# Editing a minibinder against a MaoC family dehydratase domain

The target is a MaoC family dehydratase N-terminal domain-containing protein from Sphingomonadales, possibly just one domain of it. Its binding site combines an exposed strand edge with a largely hydrophobic helical surface. Every structure and outcome here is computed rather than measured.

Target sequence: MSEADRLDSYIGHRFVPVTAMVEAGRLRFFHKAIGETNPALTKPDEQGRLPIPPTYLFCLEMLDAENPFAFTEELGVPIETILHAEQSFTYRHPVKSGDRLDFLARLENVAHKKGGALTFLTQRVDVTNQNGVEVAEIERTLVIRNGA

Starting design, a 63-residue minibinder: MKRITVPIIVGSEEELLERLKKFSTETAVEYYEILKEAGFSSQYAKRYNQSFVMEKIAKKIYS

The two are predicted to dock like this:
């Protein structure tokens, strides 16, 4: 079985879930680190909750995972061959400090390009909160560089 | 429902650090360097750097 055939067989694979808390202190650190001063992001709402920056779900998924590169082990690919090419976030409901989020990732597609020199992986992540509500969807494009 | 798409190509620590310096505060660069010097895994430092860079790129695109 070729490596391409092997990776294609993982289409539909569900990766190890990640659970993360949206913590106000970490948000304030994030704001400080990126120089965010917009009150719409830095000021709590009427319930004392901070909103998240538009891409903050990436930070949570990657930092709160026990092994943020577990997906490479699940797919059997060397982490050093992977580039993160693109990430999209679609929000369905507000996310704020105090929320508990579950990230449920699956491999949606595999595409082989440049005569097999590059393999494009599309991951789709459903993000649900503590009430079982789907608050966001993430689409992640990864590129495997196959050496030659 | 707003969809935010960020084109991210980060292949090396040098490239990530260069982007961090361009898109973040002096404080964030210092934290990245402190984590690396203190012996934290490049994996942990890379995750923080990627998240800061991603947010700054999104702000540039969607501001």
């Amino acid at each position: 079985m070729s490596e391409a055939d092997r990776l294609d067989s993982y289409i539909g694979h569900r990766f190890v879930p990640v659970t993360a808390m949206v913590e106000a202190g970490r948000l304030r650190f994030f704001h400080k680190a990126i120089g965010e001063t917009n009150p719409a992001l830095t000021k709590p709402d009427e319930q004392g909750r901070l909103p998240i920056p538009p891409t903050y779900l990436f930070c949570l998924e990657m930092l709160d995972a026990e092994n943020p590169f577990a997906f490479t082990e699940e797919l059997g690919v060397p982490i050093e061959t992977i580039l993160h090419a693109e990430q999209s976030f679609t929000y369905r409901h507000p996310v704020k400090s105090g929320d508990r989020l579950d990230f449920l990732a699956r491999l949606e597609n595999v595409a082989h390009k440049k005569g097999g020199a590059l393999t494009f992986l599309t991951q789709r992540v459903d993000v649900t909160n503590q009430n079982g509500v789907e608050v966001a969807e993430i689409e992640r494009t990864l590129v495997i560089r196959n050496g030659a | 429902m707003k969809r935010i798409t960020v084109p991210i190509i980060v292949g090396s620590e040098e490239e990530l650090l260069e982007r961090l310096k361009k898109f973040s505060t002096e404080t964030a660069v210092e934290y990245y360097e402190i984590l690396k010097e203190a012996g934290f895994s490049s994996q942990y430092a890379k995750r923080y750097n990627q998240s800061f860079v991603m947010e700054k790129i999104a702000k540039k695109i969607y501001s």

The binder's strand pairs with target residues A85 to F89, while its third helix lies across target F30, I34, F58 and M62. Each step edits the baseline, the best design so far, and is compared with it.

## Step 1: I4L/S24D

Would I4L/S24D tighten or loosen the grip on the target?

Result: Loosen it, the prediction says. Binder I4 rests on target P54 and pairs backbones with F89, while loop residue S24 has no lasting contact. Leucine may suit the strand less than β-branched isoleucine, but the variant has no reliable pose to confirm this.

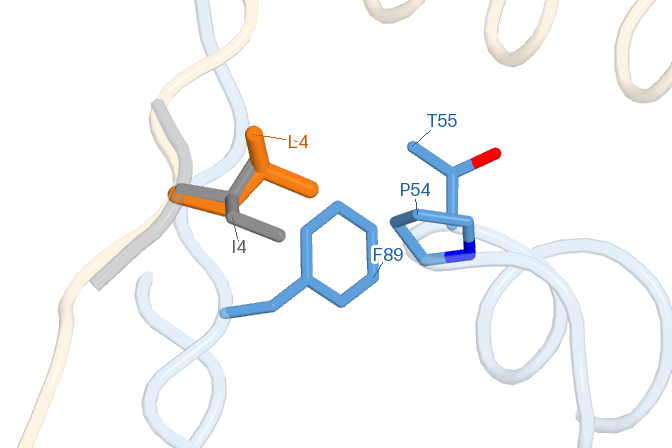
I4L beside target P54, T55 and F89, with the old side chain gray, the new one orange and target residues blue. Only one of the repeated predictions is pictured each time, with dashes for its possible hydrogen bonds; the description keeps to bonds found in a majority of the models.

## Step 2: P7M/Q43L

Does P7M/Q43L make the binder–target association less stable?

Result: Yes, it is predicted to become less stable. Binder P7 grazes target A85 and E86, and Q43 leans on target F69. Losing proline's rigidity could matter, though the variant's placement is too uncertain to tell.

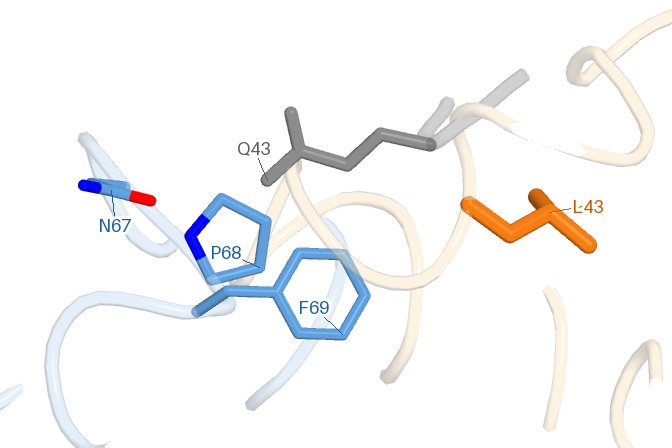
Q43L, laid onto the baseline pose, near target N67, P68 and F69.

## Step 3: I4S/Y48F/S51A/M54F

Does the I4S/Y48F/S51A/M54F variant hold on to the target more tightly?

Result: Seemingly not; its modelled grip loosens. Besides shrinking I4, the edits alter three residues on the third helix: Y48 against target F29 and L63, S51 against F58 and C59, and M54 against T55, F58 and F89. With no dependable pose, none can be singled out.

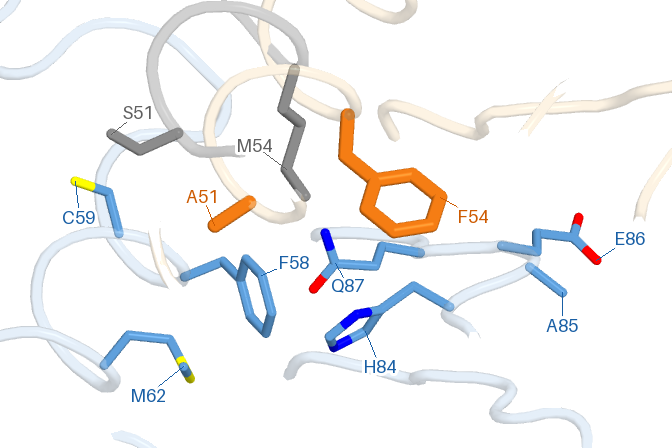
M54F and S51A near target F58, C59, M62 and Q87.

## Step 4: I4S/A58I

Would I4S/A58I tighten or loosen the grip?

Result: Loosen it, as modelled. Serine offers little nonpolar surface to target P54, and isoleucine adds bulk where binder A58 only brushes target T55. Either could hurt, and the pose is unresolved.

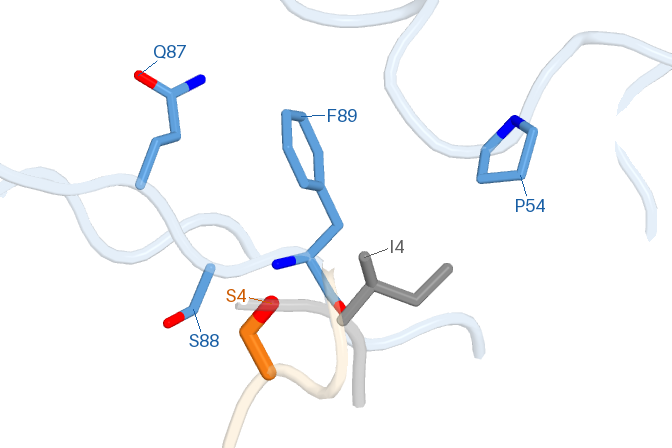
I4S, laid onto the baseline pose, near target P54 and F89.

## Step 5: I4Q/I8Y

Does I4Q/I8Y make the association less stable?

Result: Yes, lower stability is predicted, with no trustworthy pose. Binder I8 sits against target H84 and pairs backbones with A85. Both edits remove β-branched residues from the paired stretch, which may unsettle it. I4 is never edited alone, so its importance remains an inference.

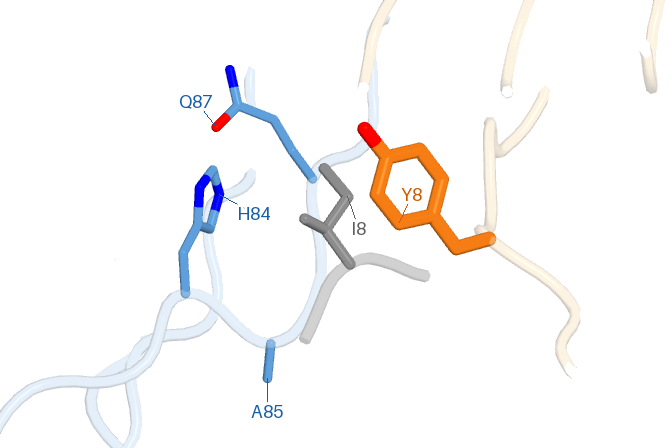
I8Y, laid onto the baseline pose, near target H84, A85 and Q87.

## Step 6: E55K

Does the E55K variant hold on more tightly?

Result: Seemingly not; its predicted grip loosens. Binder E55 nestles among target F30, I34 and P53 and hydrogen-bonds to the backbone and side chain of target T55. The variant cannot be placed reliably, but lysine's inability to accept those bonds is a plausible cause.

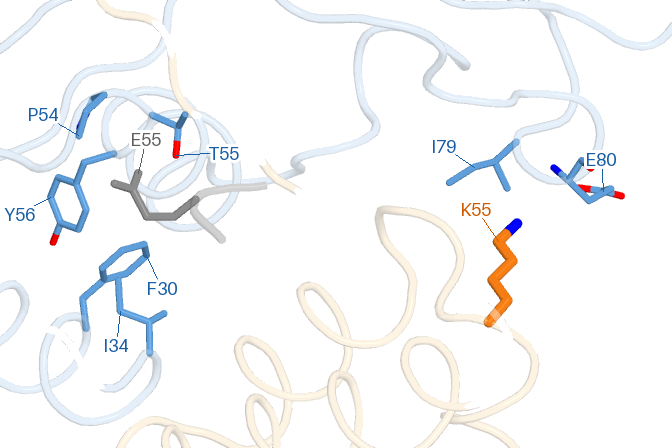
E55K, laid onto the baseline pose, near target F30, I34 and T55.

## Step 7: Y31F/E55K

Would Y31F/E55K tighten or loosen the grip?

Result: Loosen it, by prediction. Binder Y31 lies against target F29, and phenylalanine keeps the ring while dropping the hydroxyl. No clear pose emerges, and E55K alone could account for the loss.

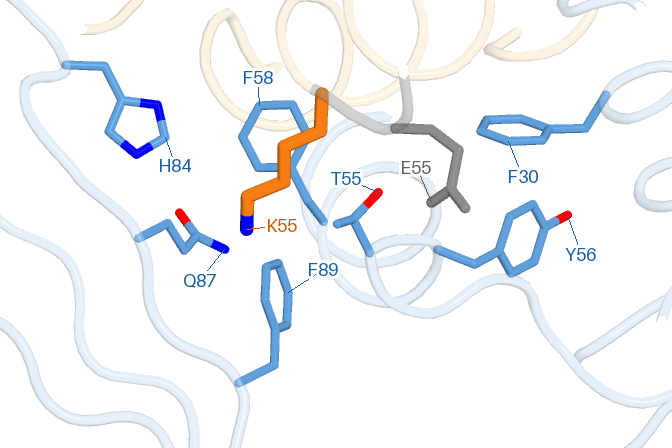
E55K, laid onto the baseline pose, near target F30, T55 and F58.

## Step 8: I8V/R47W

Does I8V/R47W make the association less stable?

Result: No, it is predicted to become more stable. Binder R47 touches target M62, L63 and P68 and hydrogen-bonds to the M62 backbone. W47 instead settles among target F58, M62, F69, I79, I82, H84 and L142, a mostly hydrophobic pocket suited to a broad ring.

Binder V8 keeps the backbone bond to target A85, and K2 gains one to target Y91, although binder Y48 and F52 leave target F29. Tryptophan looks like the main contributor, but it is not tested alone. Both edits join the baseline.

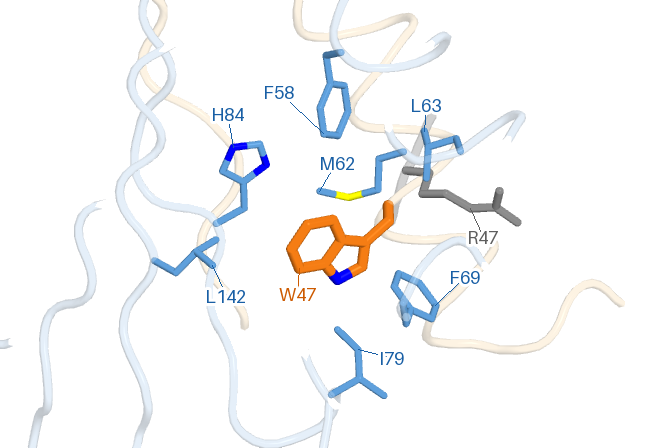
R47W, with the old binder laid onto the new pose, among target F58, M62, F69, I79 and L142.

## Step 9: R3K/V6S/V10N/F52L

Does the R3K/V6S/V10N/F52L variant hold on more tightly?

Result: Seemingly not; its computed grip loosens and its pose is uncertain. In the baseline, R3 forms a salt bridge with target E139, V6 pairs with Q87, V10 skims L83 and H84, and F52 covers F30, A33 and I34. A weaker strand or a smaller hydrophobic cover could each be responsible.

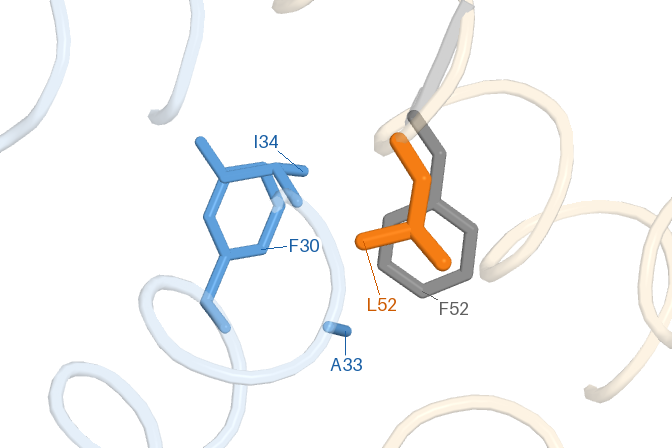
F52L beside target F30, A33 and I34.

## Step 10: S24T

Would S24T tighten or loosen the grip?

Result: Tighten it, according to the prediction. Serine has no lasting target contact, whereas threonine just reaches target A33 and I34. Its extra methyl may suit this nonpolar patch or steady the loop, though so light a touch is a thin explanation. S24T is carried forward.

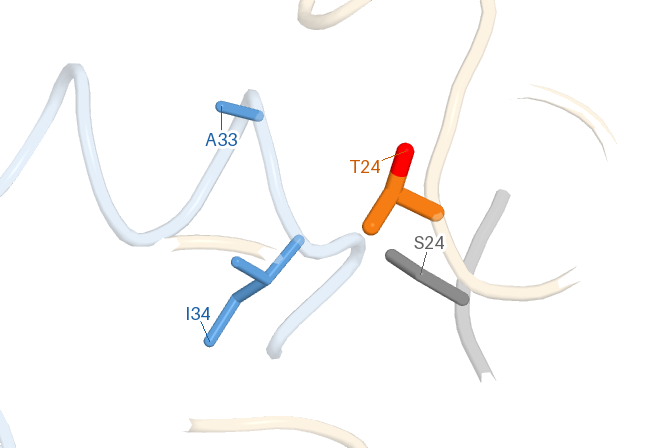
S24T, with the old binder laid onto the new pose, beside target A33 and I34.

## Step 11: A45I/K46I

Does A45I/K46I make the association less stable?

Result: No, greater stability is predicted. Neither position keeps contact with the target before or after, but neighbouring binder W47 now also reaches target F71. The isoleucines may act indirectly, by adjusting how the third helix sits. Both are kept.

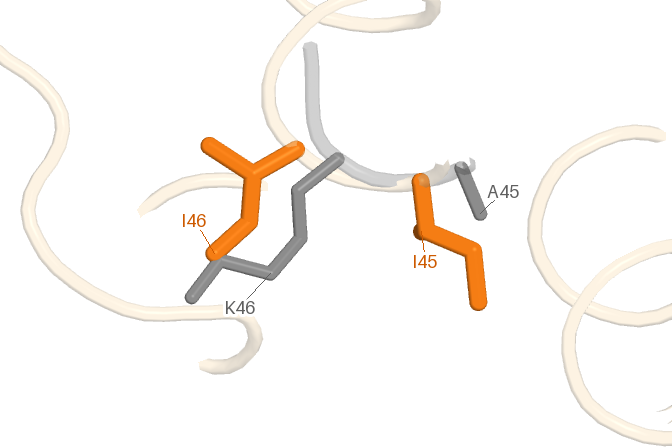
A45I and K46I, with no target residue close enough to draw.

## Step 12: W47Y/F52M

Does the W47Y/F52M variant hold on more tightly?

Result: Seemingly not; its predicted grip loosens greatly. Binder Y47 retains target F58, M62 and F69 but loses F71, I79, I82, H84 and L142. Binder M52 meets the same residues as F52. This points to the smaller ring underfilling the pocket, although methionine may contribute. The baseline stands.

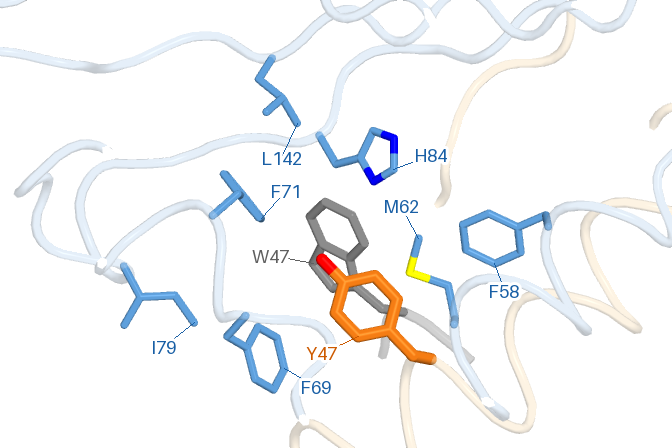
W47Y among target F58, M62, F69, I79 and L142.

## Step 13: F52W/E55D

Would F52W/E55D tighten or loosen the grip?

Result: Loosen it sharply, as modelled. Binder W52 adds contact with target F29, but the shorter D55 loses target P53, keeps only a backbone hydrogen bond to target T55 and lies near the like-charged target E36. Binder S51 also loses target F58. Aspartate may lack the reach, or tryptophan may displace the helix.

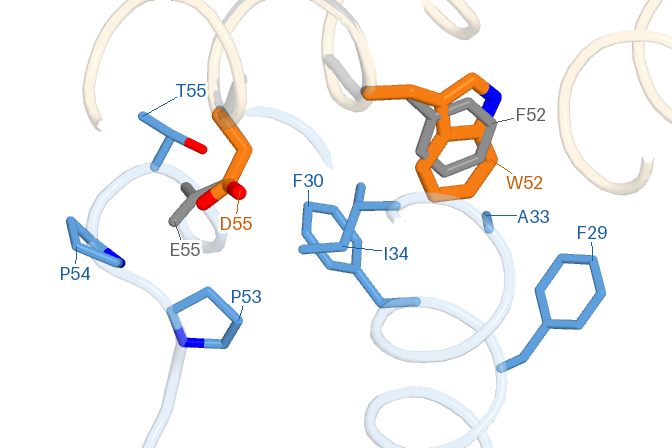
E55D and F52W near target F29, F30, I34, P53 and T55.

## Step 14: E55Q/K56W

Does E55Q/K56W make the association less stable?

Result: Yes, it is predicted to be much less stable. Binder Q55 preserves glutamate's hydrogen bonds to target T55 but lacks its charge. Binder K56 lies on target I34 and hydrogen-bonds to its backbone, whereas W56 makes no lasting contact. The lost charge, the lost lysine contacts or both may explain the drop.

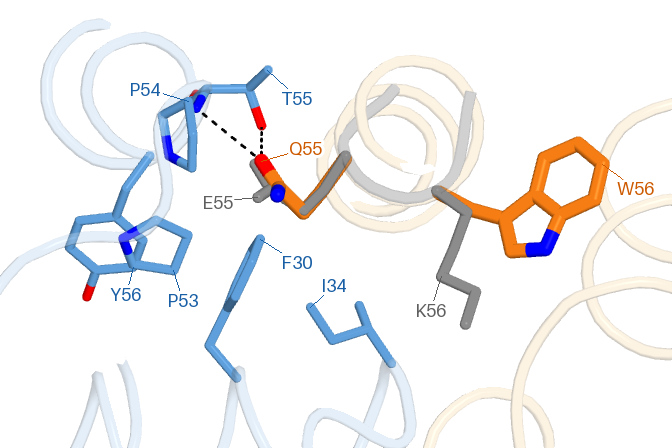
E55Q and K56W near target F30, I34, P53 and T55.

## Step 15: R3K/S51D

Does the R3K/S51D variant hold on more tightly?

Result: Seemingly not; its modelled grip loosens. Binder K3 only grazes target E139, losing arginine's salt bridge. Binder D51 keeps serine's neighbours, target F58 and C59, and adds F30, but a charge in such nonpolar surroundings is probably costly. The two effects cannot be separated.

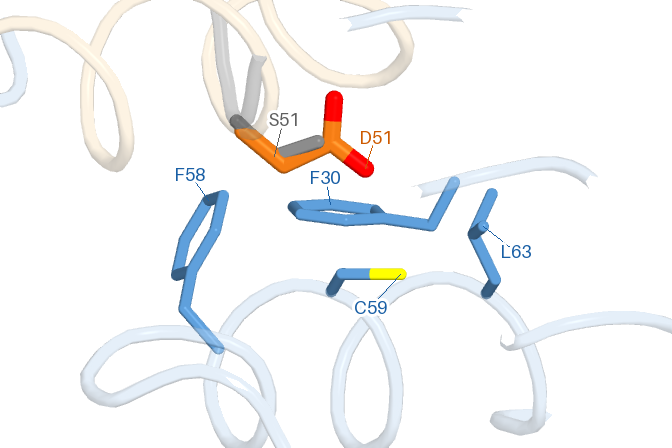
S51D among target F30, F58, C59 and L63.

## Step 16: F23Y/Y32F/E33K/I61L

Would F23Y/Y32F/E33K/I61L tighten or loosen the grip?

Result: Tighten it, the prediction says. These positions span all three binder helices, and none holds a target contact before or after, so the contacts do not explain the gain. All four edits are kept.

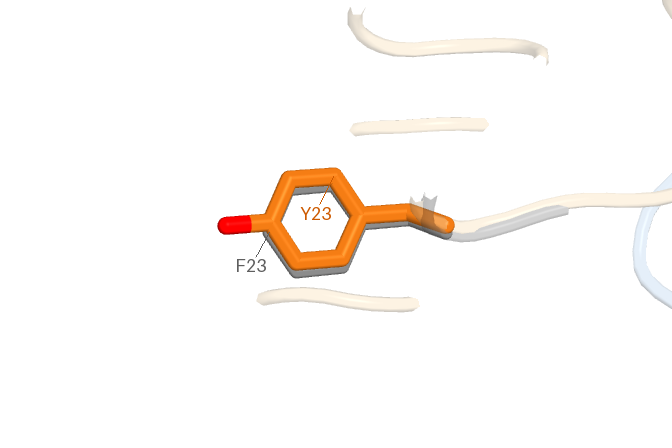
F23Y, with no target residue close enough to draw.

## The final design

The best design overall comes from step 16 and carries I8V/F23Y/S24T/Y32F/E33K/A45I/K46I/R47W/I61L. It is predicted to bind far better than the start, with a confidently modelled interface.

Final sequence: MKRITVPVIVGSEEELLERLKKYTTETAVEYFKILKEAGFSSQYIIWYNQSFVMEKIAKKLYS

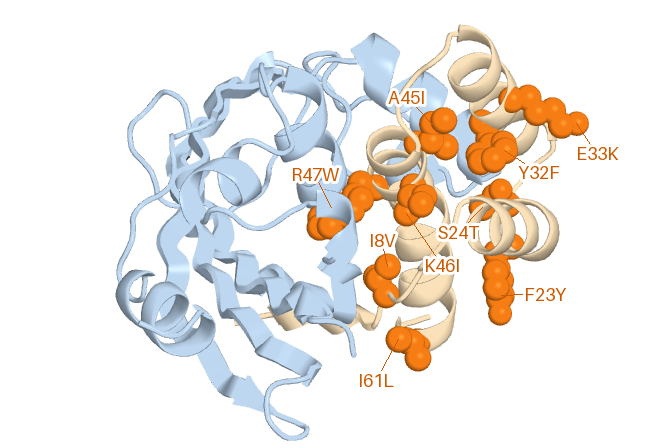
The final complex, with the target pale blue, the binder pale orange and side chains that differ from the start as orange spheres.

## What this target wants

The predictions favor a binder strand paired with target A85 to Y91, with β-branched residues at binder positions 4, 6 and 8, and R3 reaching target E139.

On the third helix, they favor tryptophan at 47 filling the pocket around target F58, F69 and I79, a small uncharged residue at 51, and phenylalanine at 52 over target F30, A33 and I34. Binder E55 supplies hydrogen bonds to target T55, and K56 holds the backbone of target I34. Nearby, threonine is preferred to serine at binder position 24.

The clearest thing to avoid is lysine at binder position 55. The predictions also disfavor, though only in combined edits, aspartate or glutamine there, a smaller ring at 47, a charge at 51, tryptophan at 56, and replacing R3, I4 or F52.